Mutating a minibinder against UPF0235 protein EKK41_04195

The target is UPF0235 protein EKK41_04195 from Hyphomicrobiales.

Target sequence: MAEAWTPVPAGLRLDVRLTPKAGRDEVSGLGDGPEGPVLKVRVRAVPEDGKANAALIATVADWLGLPKSSLALASGGKSRNKALLLNGDPEALVARIRARLAGSRSPKE

Starting binder: GPLTEEERERNRIYRRIFREYLRIAMPEVEAIAANPSLSRREKWERLDRIEDFLESFVKGSPDLREDYDRATDQLEDRISRYEAAA

Structure prediction before any mutation:
């Protein structure tokens, strides 16, 4: 029932929990948040002046192998709990997310 | 450049205090997670305040970034484990 993502007209809403000022930029896998499941993301960037939000977009885009321009911050502002809008075919986006999550269980290399 | 002796001492103090606070915070987060009077949103809001405080140590000692990564993962996992058990 609950997923970290939701189809929307433009593509996919992806719910994220962001840890700024972290040791590295990475997607850590699935976790939980105040409204249900989330994708956990860490960025080194500070939370000020939109820097963590820009780093979030860059990190997730790189993780998915998508252009940054296909991602936008949909909500969350200064909150750790954010949503991204991923522009594209929702079924293809979900498949891509699931493929990356399956690979992240092997963090070496 | 290389860290001064004053900077190394500050880093040691920050790390010790960070570890002591995390030791106290872990059972507090467990109590939050297990508290039936708190909504899911309220539990995560309280966790956010704890994590914001831990984050403040990274400002004073950037070499705590790895410790902070591990701490946030541990604390969030505790709430998740109680939510899965419910």
């Amino acid at each position: 029932m609950a997923e970290a993502w939701t189809p929307v007209p433009a593509g996919l809403r992806l719910d994220v929990r962001l840890t700024p000022k972290a040791g590295r930029d990475e997607v850590s896998g699935l976790g939980d948040g105040p409204e249900g499941p989330v994708l956990k993301v860490r960025v080194r960037a500070v939370p000020e002046d939109g820097k963590a939000n820009a780093a979030l977009i860059a990190t997730v885009a790189d993780w998915l192998g998508l252009p940054k321009s296909s991602l936008a911050l949909a909500s969350g502002g200064k909150s750790r709990n954010k949503a991204l809008l991923l522009n594209g075919d929702p079924e293809a986006l979900v498949a891509r997310i699931r493929a990356r999550l399956a690979g992240s269980r092997s963090p070496k290399e | 450049g290389p860290l001064t002796e004053e900077e190394r001492e500050r880093n040691r103090i920050y790390r010790r205090i960070f570890r002591e606070y995390l030791r106290i915070a872990m059972p507090e987060v467990e109590a939050i997670a297990a508290n039936p009077s708190l909504s899911r949103r309220e539990k995560w809001e309280r966790l956010d305040r704890i994590e914001d405080f831990l984050e403040s140590f990274v400002k004073g000692s950037p070499d705590l970034r790895e410790d902070y990564d591990r701490a946030t993962d541990q604390l969030e996992d505790r709430i998740s484990r109680y939510e899965a058990a419910a």

Every structure and every effect on binding described here is a computer prediction, not a measurement.

1. The first mutant changes the starting binder, our initial template, by p.Glu51Leu. Glu51 sits in helix 2 and forms salt bridges with the target's Arg17 and Arg80. The mutant is predicted to bind better and becomes the template. Leu51 rests against Arg80, while the backbone of binder Asp48 gains a hydrogen bond to that arginine and binder Thr72 meets target Thr19. Arginine has a hydrocarbon stem beneath its charged tip, so leucine can be a good partner. With binder Asp48 and Asp52 close by, another acid may have added little.

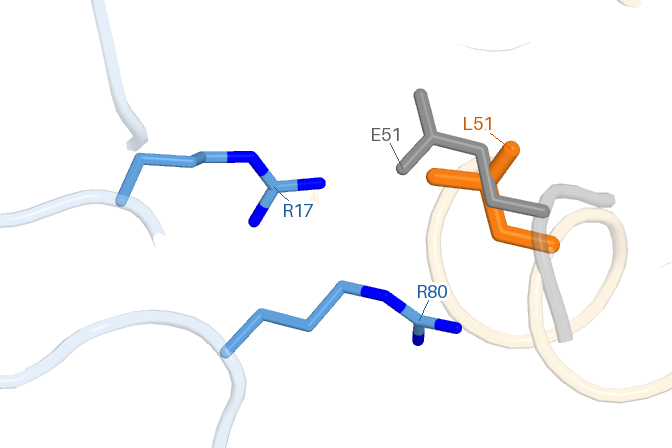
The p.Glu51Leu site with target Arg17 and Arg80, showing the old side chain in gray, the new one in orange and target residues in blue. Throughout, dashed lines are the polar contacts of just the one model drawn; some don't hold up in repeat predictions, and the text doesn't count them.

2. Next come p.Leu51Tyr, p.Val58Ala and p.Leu64Ala. Leu51 leans on target Arg80, Val58 in helix 2 holds target Lys21 through packing and a backbone hydrogen bond, and Leu64 in helix 3 has no stable target contact. The result is a large predicted loss, so the template stays. The binder cannot be placed reliably, leaving no new contacts to interpret. Tyrosine may be too bulky beside Arg80, or the alanines may remove packing at Lys21 and within the binder.

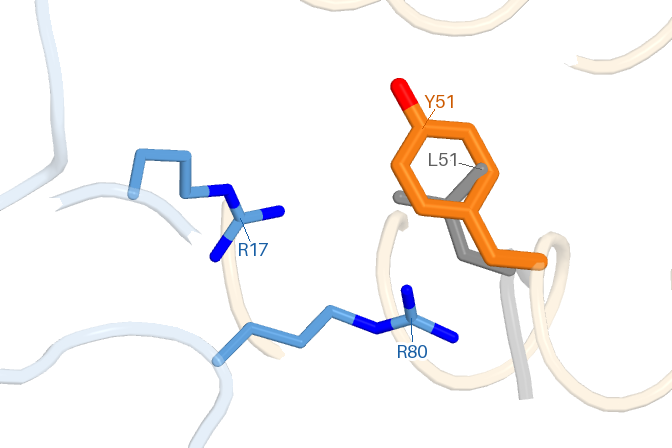
The p.Leu51Tyr site with target Arg17 and Arg80.

3. This mutant combines p.Lys59Tyr in helix 2 with p.Glu66Asp and p.Asp69Ala in helix 3. Lys59 and Glu66 make no lasting target contact, whereas Asp69 touches the target's Ala22 and Arg42, hydrogen-bonds to the Gly23 backbone and forms a salt bridge with Arg42. It is predicted to bind better, and all three mutations are carried forward. Ala69 keeps only the packing against Arg42, Asp66 grazes Gly23, Tyr59 has no consistent partner, and binder Arg65 now lies against Gly23. A smaller residue at 69 may let the helix settle closer to this loop, although no mutation is tested alone.

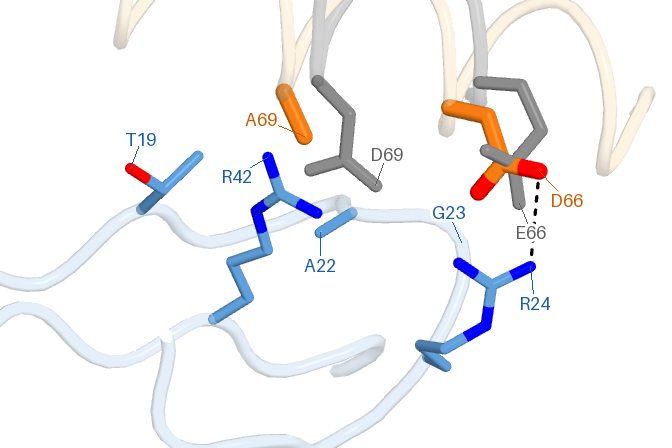
The p.Asp69Ala and p.Glu66Asp sites with target Thr19, Ala22, Gly23, Arg24 and Arg42.

4. The mutations here are p.Glu55Tyr and p.Tyr68Gln. Glu55 in helix 2 contacts the target's Lys21 and Pro47 and pairs with Arg80, while Tyr68 in helix 3 covers target Thr19 and hydrogen-bonds to Arg80. Predicted binding is far worse, and neither is kept. Tyr55 still reaches Lys21 and Pro47, and Gln68 hydrogen-bonds to the backbone of target Pro20 and Lys21. However, both positions let go of Arg80, as does the backbone of binder Asp48. That weakened hold, along with losing the ring over Thr19, is a plausible cause.

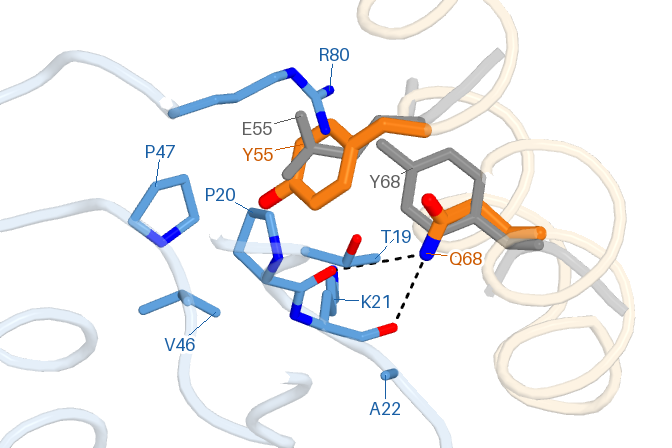
The p.Glu55Tyr and p.Tyr68Gln sites with target Thr19, Pro20, Lys21, Ala22, Val46, Pro47 and Arg80.

5. Helix 3 receives p.Ala69Leu and p.Asp73Ser. Ala69 sits against target Arg42, and Asp73 forms salt bridges with target Lys40 and Arg42. This pair gives a large predicted loss and is dropped. Leu69 contacts target Ala22 instead, Ser73 only brushes Arg42, and binder Arg65 loses its contact with target Lys21 and its hydrogen bond to Ala22. Serine cannot balance the basic patch as aspartate does, and leucine may push the helix out of position. Either could account for the result.

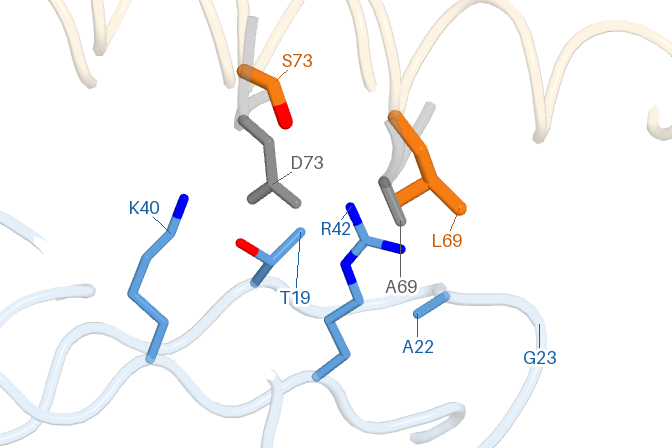
The p.Ala69Leu and p.Asp73Ser sites with target Thr19, Ala22, Gly23, Lys40 and Arg42.

6. Now take p.Glu55Met with p.Arg65Gly. Glu55 contacts the target's Lys21, Pro47 and Arg80. Arg65 in helix 3 lies along the target loop from Lys21 to Gly23 and hydrogen-bonds to the backbone of Ala22 and Arg44, but sits close to the positive charge of Arg44. The outcome is a predicted gain, making this the new template. Met55 nestles against Pro20, Lys21 and Pro47, Gly65 forms a backbone-to-backbone hydrogen bond with Gly23, and binder Tyr59 reaches target Val46. Flexible methionine probably suits the prolines and the lysine stem, while glycine removes a repulsion and allows a close approach. Their contributions cannot be separated.

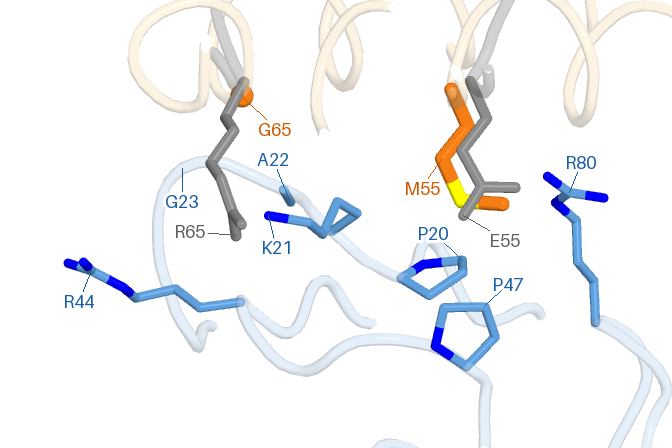
The p.Glu55Met and p.Arg65Gly sites with target Pro20, Lys21, Ala22, Gly23, Arg44, Pro47 and Arg80.

7. This mutant carries p.Arg70Asp, p.Thr72Val and p.Tyr82Leu, all in helix 3. Arg70 skims target Arg42, Thr72 touches target Thr19, and Tyr82 has no regular partner on the target. Predicted binding is about the same, so the template stands. Asp70 forms a salt bridge with Arg42, and Val72, similar in shape to threonine, keeps the Thr19 contact. Binder Ser80 gains a hydrogen bond to target Asp32, while binder Asp48 loses its backbone bond to target Arg80. These small changes may offset one another.

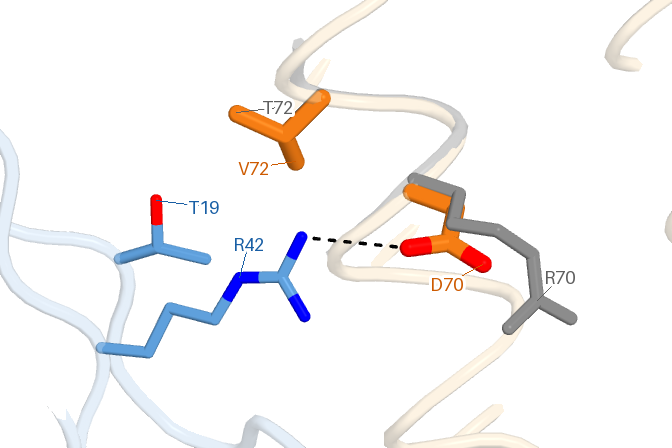
The p.Thr72Val and p.Arg70Asp sites with target Thr19 and Arg42.

8. The single mutation p.Asp63Ala alters a helix 3 residue with no stable target contact. It is predicted to make little difference and is not retained. Ala63 also stays clear of the target, suggesting that this charge matters little to the interface.

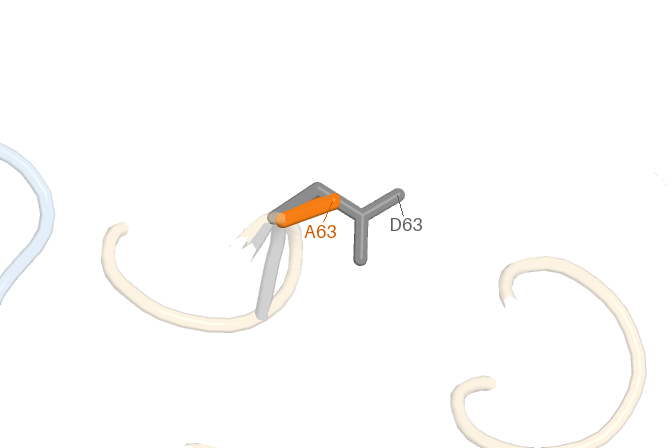
The p.Asp63Ala site, with no target residue near enough to draw.

9. Near the end of helix 3, p.Glu83Ile replaces an acid that has no lasting target contact in the template. Predicted binding is essentially unchanged, and Glu83 stays. Ile83 finds no partner either, and a hydrophobic side chain presumably needs a surface to cover before it can help.

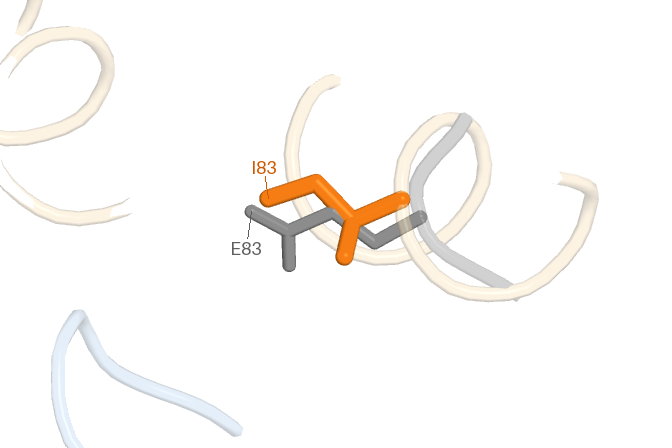
The p.Glu83Ile site, with no target residue within drawing range.

10. Here p.Glu83Ile joins p.Gly60Pro at the end of helix 2 and p.Gln74Arg in helix 3. None of the original residues consistently touches the target. The prediction is neutral, leaving the template as it is. The replacements make no steady contacts either, which probably explains why changes in rigidity and charge go unnoticed.

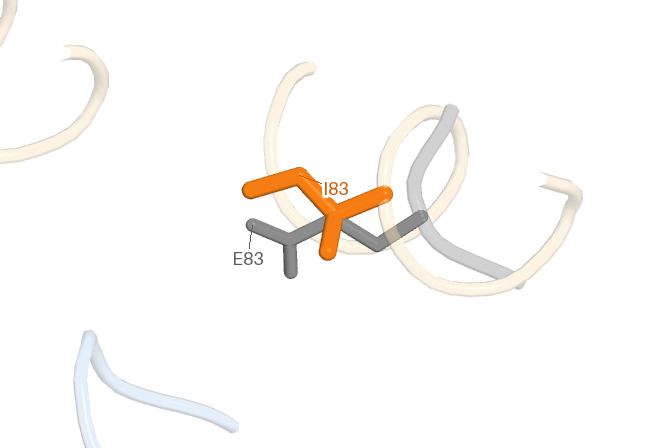
The p.Glu83Ile site in this mutant, with no target residue close enough to show.

11. This mutant pairs p.Pro27Arg in helix 1 with p.Arg70Asp. Pro27 does not engage the target, and Arg70 only grazes target Arg42. It is predicted to bind about as well as the template and is set aside. Arg27 makes no contact, while Asp70 again pairs with Arg42. Binder Asp73 already balances that arginine, so another acid may be redundant.

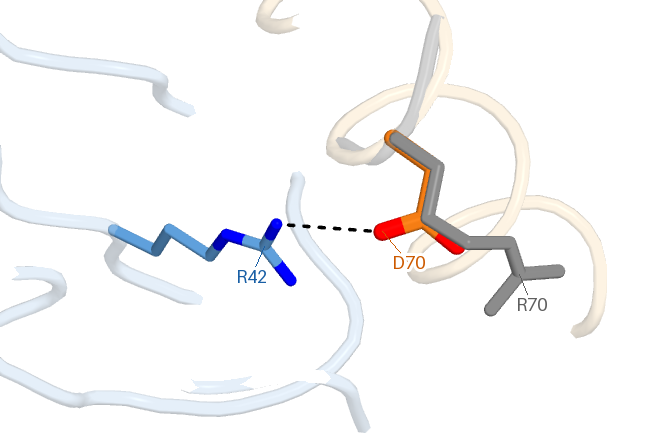
The p.Arg70Asp site with target Arg42.

12. Next, p.Ser37Arg accompanies p.Arg70Asp. Ser37 lies in a binder loop without a stable target contact, and Arg70 is just within reach of target Arg42. There is no clear predicted gain or loss, so neither is adopted. Arg37 stays unengaged, Asp70 bridges to Arg42, and binder Asp66 gains packing and a hydrogen bond at target Gly23. The contacts do not explain why these additions bring no benefit.

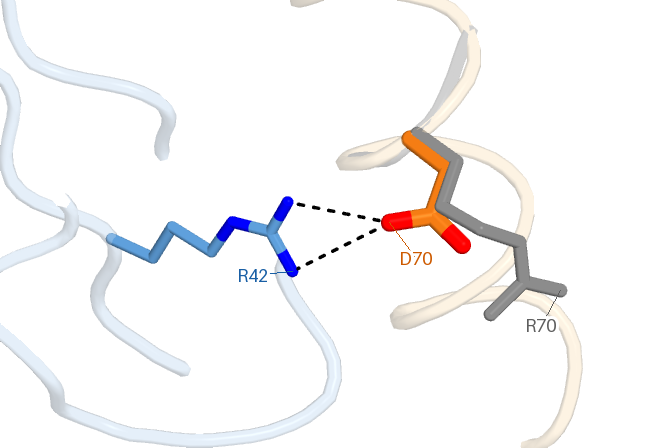
A close-up of p.Arg70Asp and target Arg42.

13. Consider p.Arg40Gln, p.Asp48Glu and p.Gly65Leu. In helix 2, Arg40 lies against target Pro34 and hydrogen-bonds to the backbone of Gly33 and Pro34, while Asp48 pairs with target Arg17 and bonds through its backbone to Arg80. Gly65 bonds to the target's Gly23 backbone. The mutant is predicted to bind much worse and is discarded. Gln40 makes only slight contact with target Asp32, and Glu48 forms salt bridges with Arg17 and Arg80. Leu65 presses against target Pro20, Lys21 and Ala22, while binder Met55, Val58 and Tyr59 all lose their packing against Lys21. Leucine may disturb the seating of this loop, though losing the Arg40 anchor could matter as much.

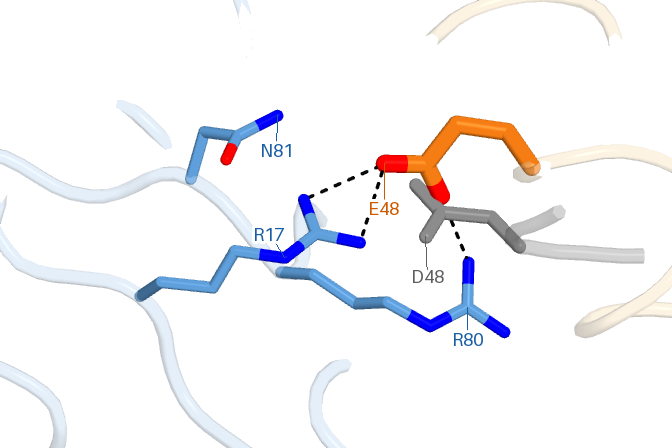
The p.Asp48Glu site with target Arg17, Arg80 and Asn81.

14. The next set is p.Asp52Gln, p.Ala69Gln and p.Arg70Asp. Asp52 in helix 2 forms a salt bridge with target Arg80, Ala69 rests on target Arg42, and Arg70 brushes it. A large predicted loss follows, and the template is retained. No trustworthy bound arrangement emerges. Since Asp70 is tolerated in other mutants, the likelier causes are the missing charge at 52 or the extra bulk at 69, echoing mutant 5.

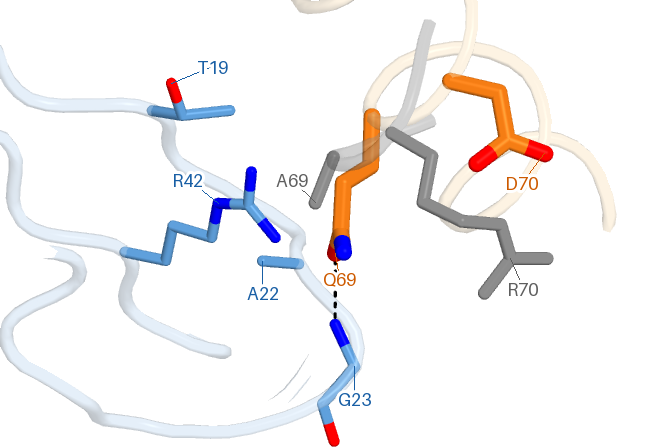
The p.Ala69Gln and p.Arg70Asp sites with target Thr19, Ala22, Gly23 and Arg42.

15. This mutant combines p.Gly60Pro with p.Thr72Val. Gly60 has no regular target contact, and Thr72 meets target Thr19. Predicted binding stays level, and both are left out. Pro60 remains unengaged and Val72 preserves the packing, so the threonine hydroxyl appears dispensable. Binder Asp48 again loses its backbone bond to target Arg80, with no evident cost.

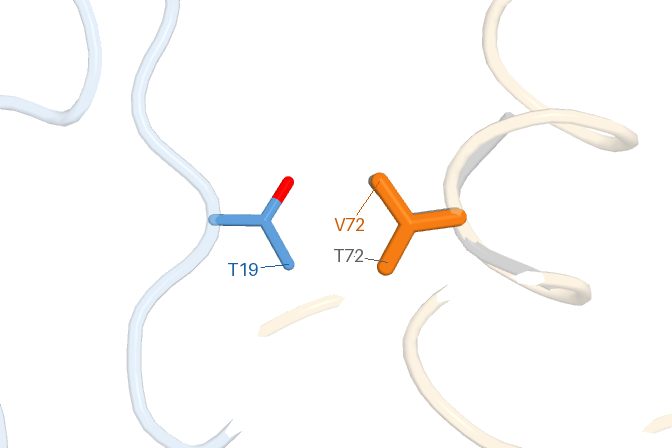
The p.Thr72Val site with target Thr19.

16. Here p.Glu20Arg in helix 1 comes with p.Arg70Asp. Glu20 makes no lasting target contact, and Arg70 skims target Arg42. The predicted effect is negligible, so the template is unchanged. Arg20 finds no partner, and the salt bridge from Asp70 to Arg42 again seems to add little.

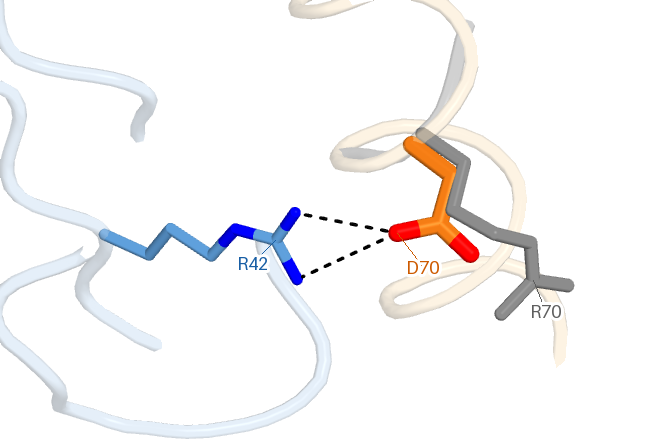
The p.Arg70Asp site beside target Arg42.

17. This mutant has p.Arg70Asp and p.Tyr82Leu. Arg70 lightly contacts target Arg42, while Tyr82 has no stable target partner. It is predicted to bind much like the template and does not replace it. Asp70 pairs with Arg42, Leu82 makes no contact, and binder Ser80 trades packing against target Asp32 for a hydrogen bond, apparently an even exchange.

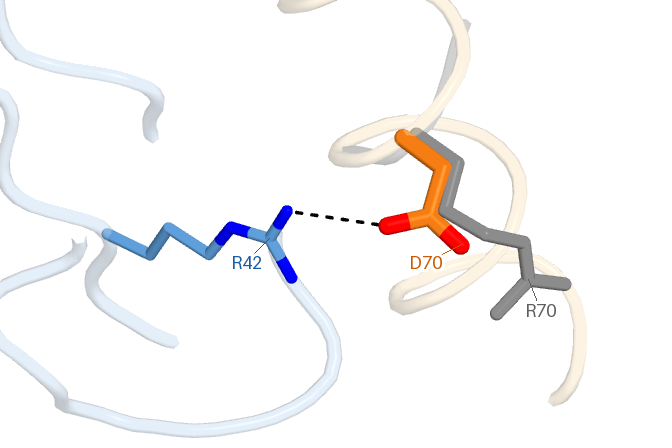
Target Arg42 and the p.Arg70Asp site.

The best design overall is mutant 6, which carries p.Glu51Leu, p.Glu55Met, p.Lys59Tyr, p.Arg65Gly, p.Glu66Asp and p.Asp69Ala. It is predicted to bind far better than the starting binder, with a confidently modelled interface.

Final binder: GPLTEEERERNRIYRRIFREYLRIAMPEVEAIAANPSLSRREKWERLDRILDFLMSFVYGSPDLGDDYARATDQLEDRISRYEAAA

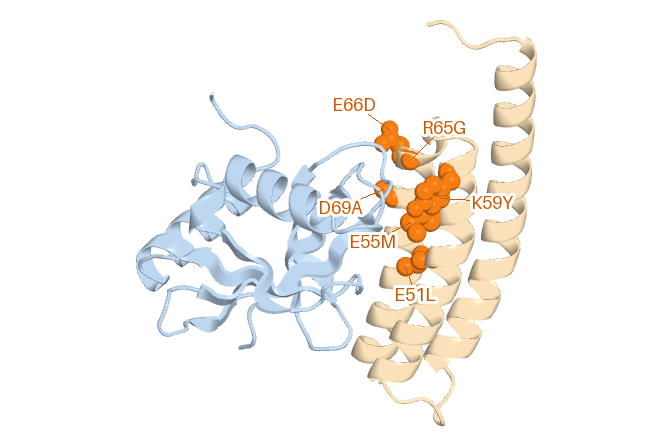
The final complex, with the target in pale blue, the binder in pale orange and side chains that differ from the start as orange spheres.

The predictions favor a binder that meets this target's basic residues with well-placed acids on helices 2 and 3. Binder Asp48 pairs with target Arg17, Asp52 with Arg80, Asp66 with Arg24, Asp73 with Lys40 and Arg42, and Glu76 with Arg17 and Lys40. Binder Arg40 and Trp44 hold the target stretch from Asp32 to Pro34.

Among these charges, the favored contacts are largely nonpolar. Binder Leu51 rests on target Arg80, Met55 covers Pro20, Lys21 and Pro47, and Val58 and Tyr59 flank Lys21, with Tyr59 also reaching target Val46 and Glu48. Binder Tyr68 covers target Thr19 and bonds to Arg80, and either threonine or valine serves at 72. Small residues, Gly65 and Ala69, are favored facing target Gly23 and Arg42.

The predictions argue against adding bulk at binder positions 65 and 69, putting tyrosine at 51 or 55, or giving up Arg40, Asp52, Val58, Tyr68 or Asp73, although each warning comes from combined mutations. An extra acid at 70 brings no predicted gain, nor do the changes tried at positions 20, 27, 37, 60, 63, 74, 82 and 83, which make no steady contact with the target.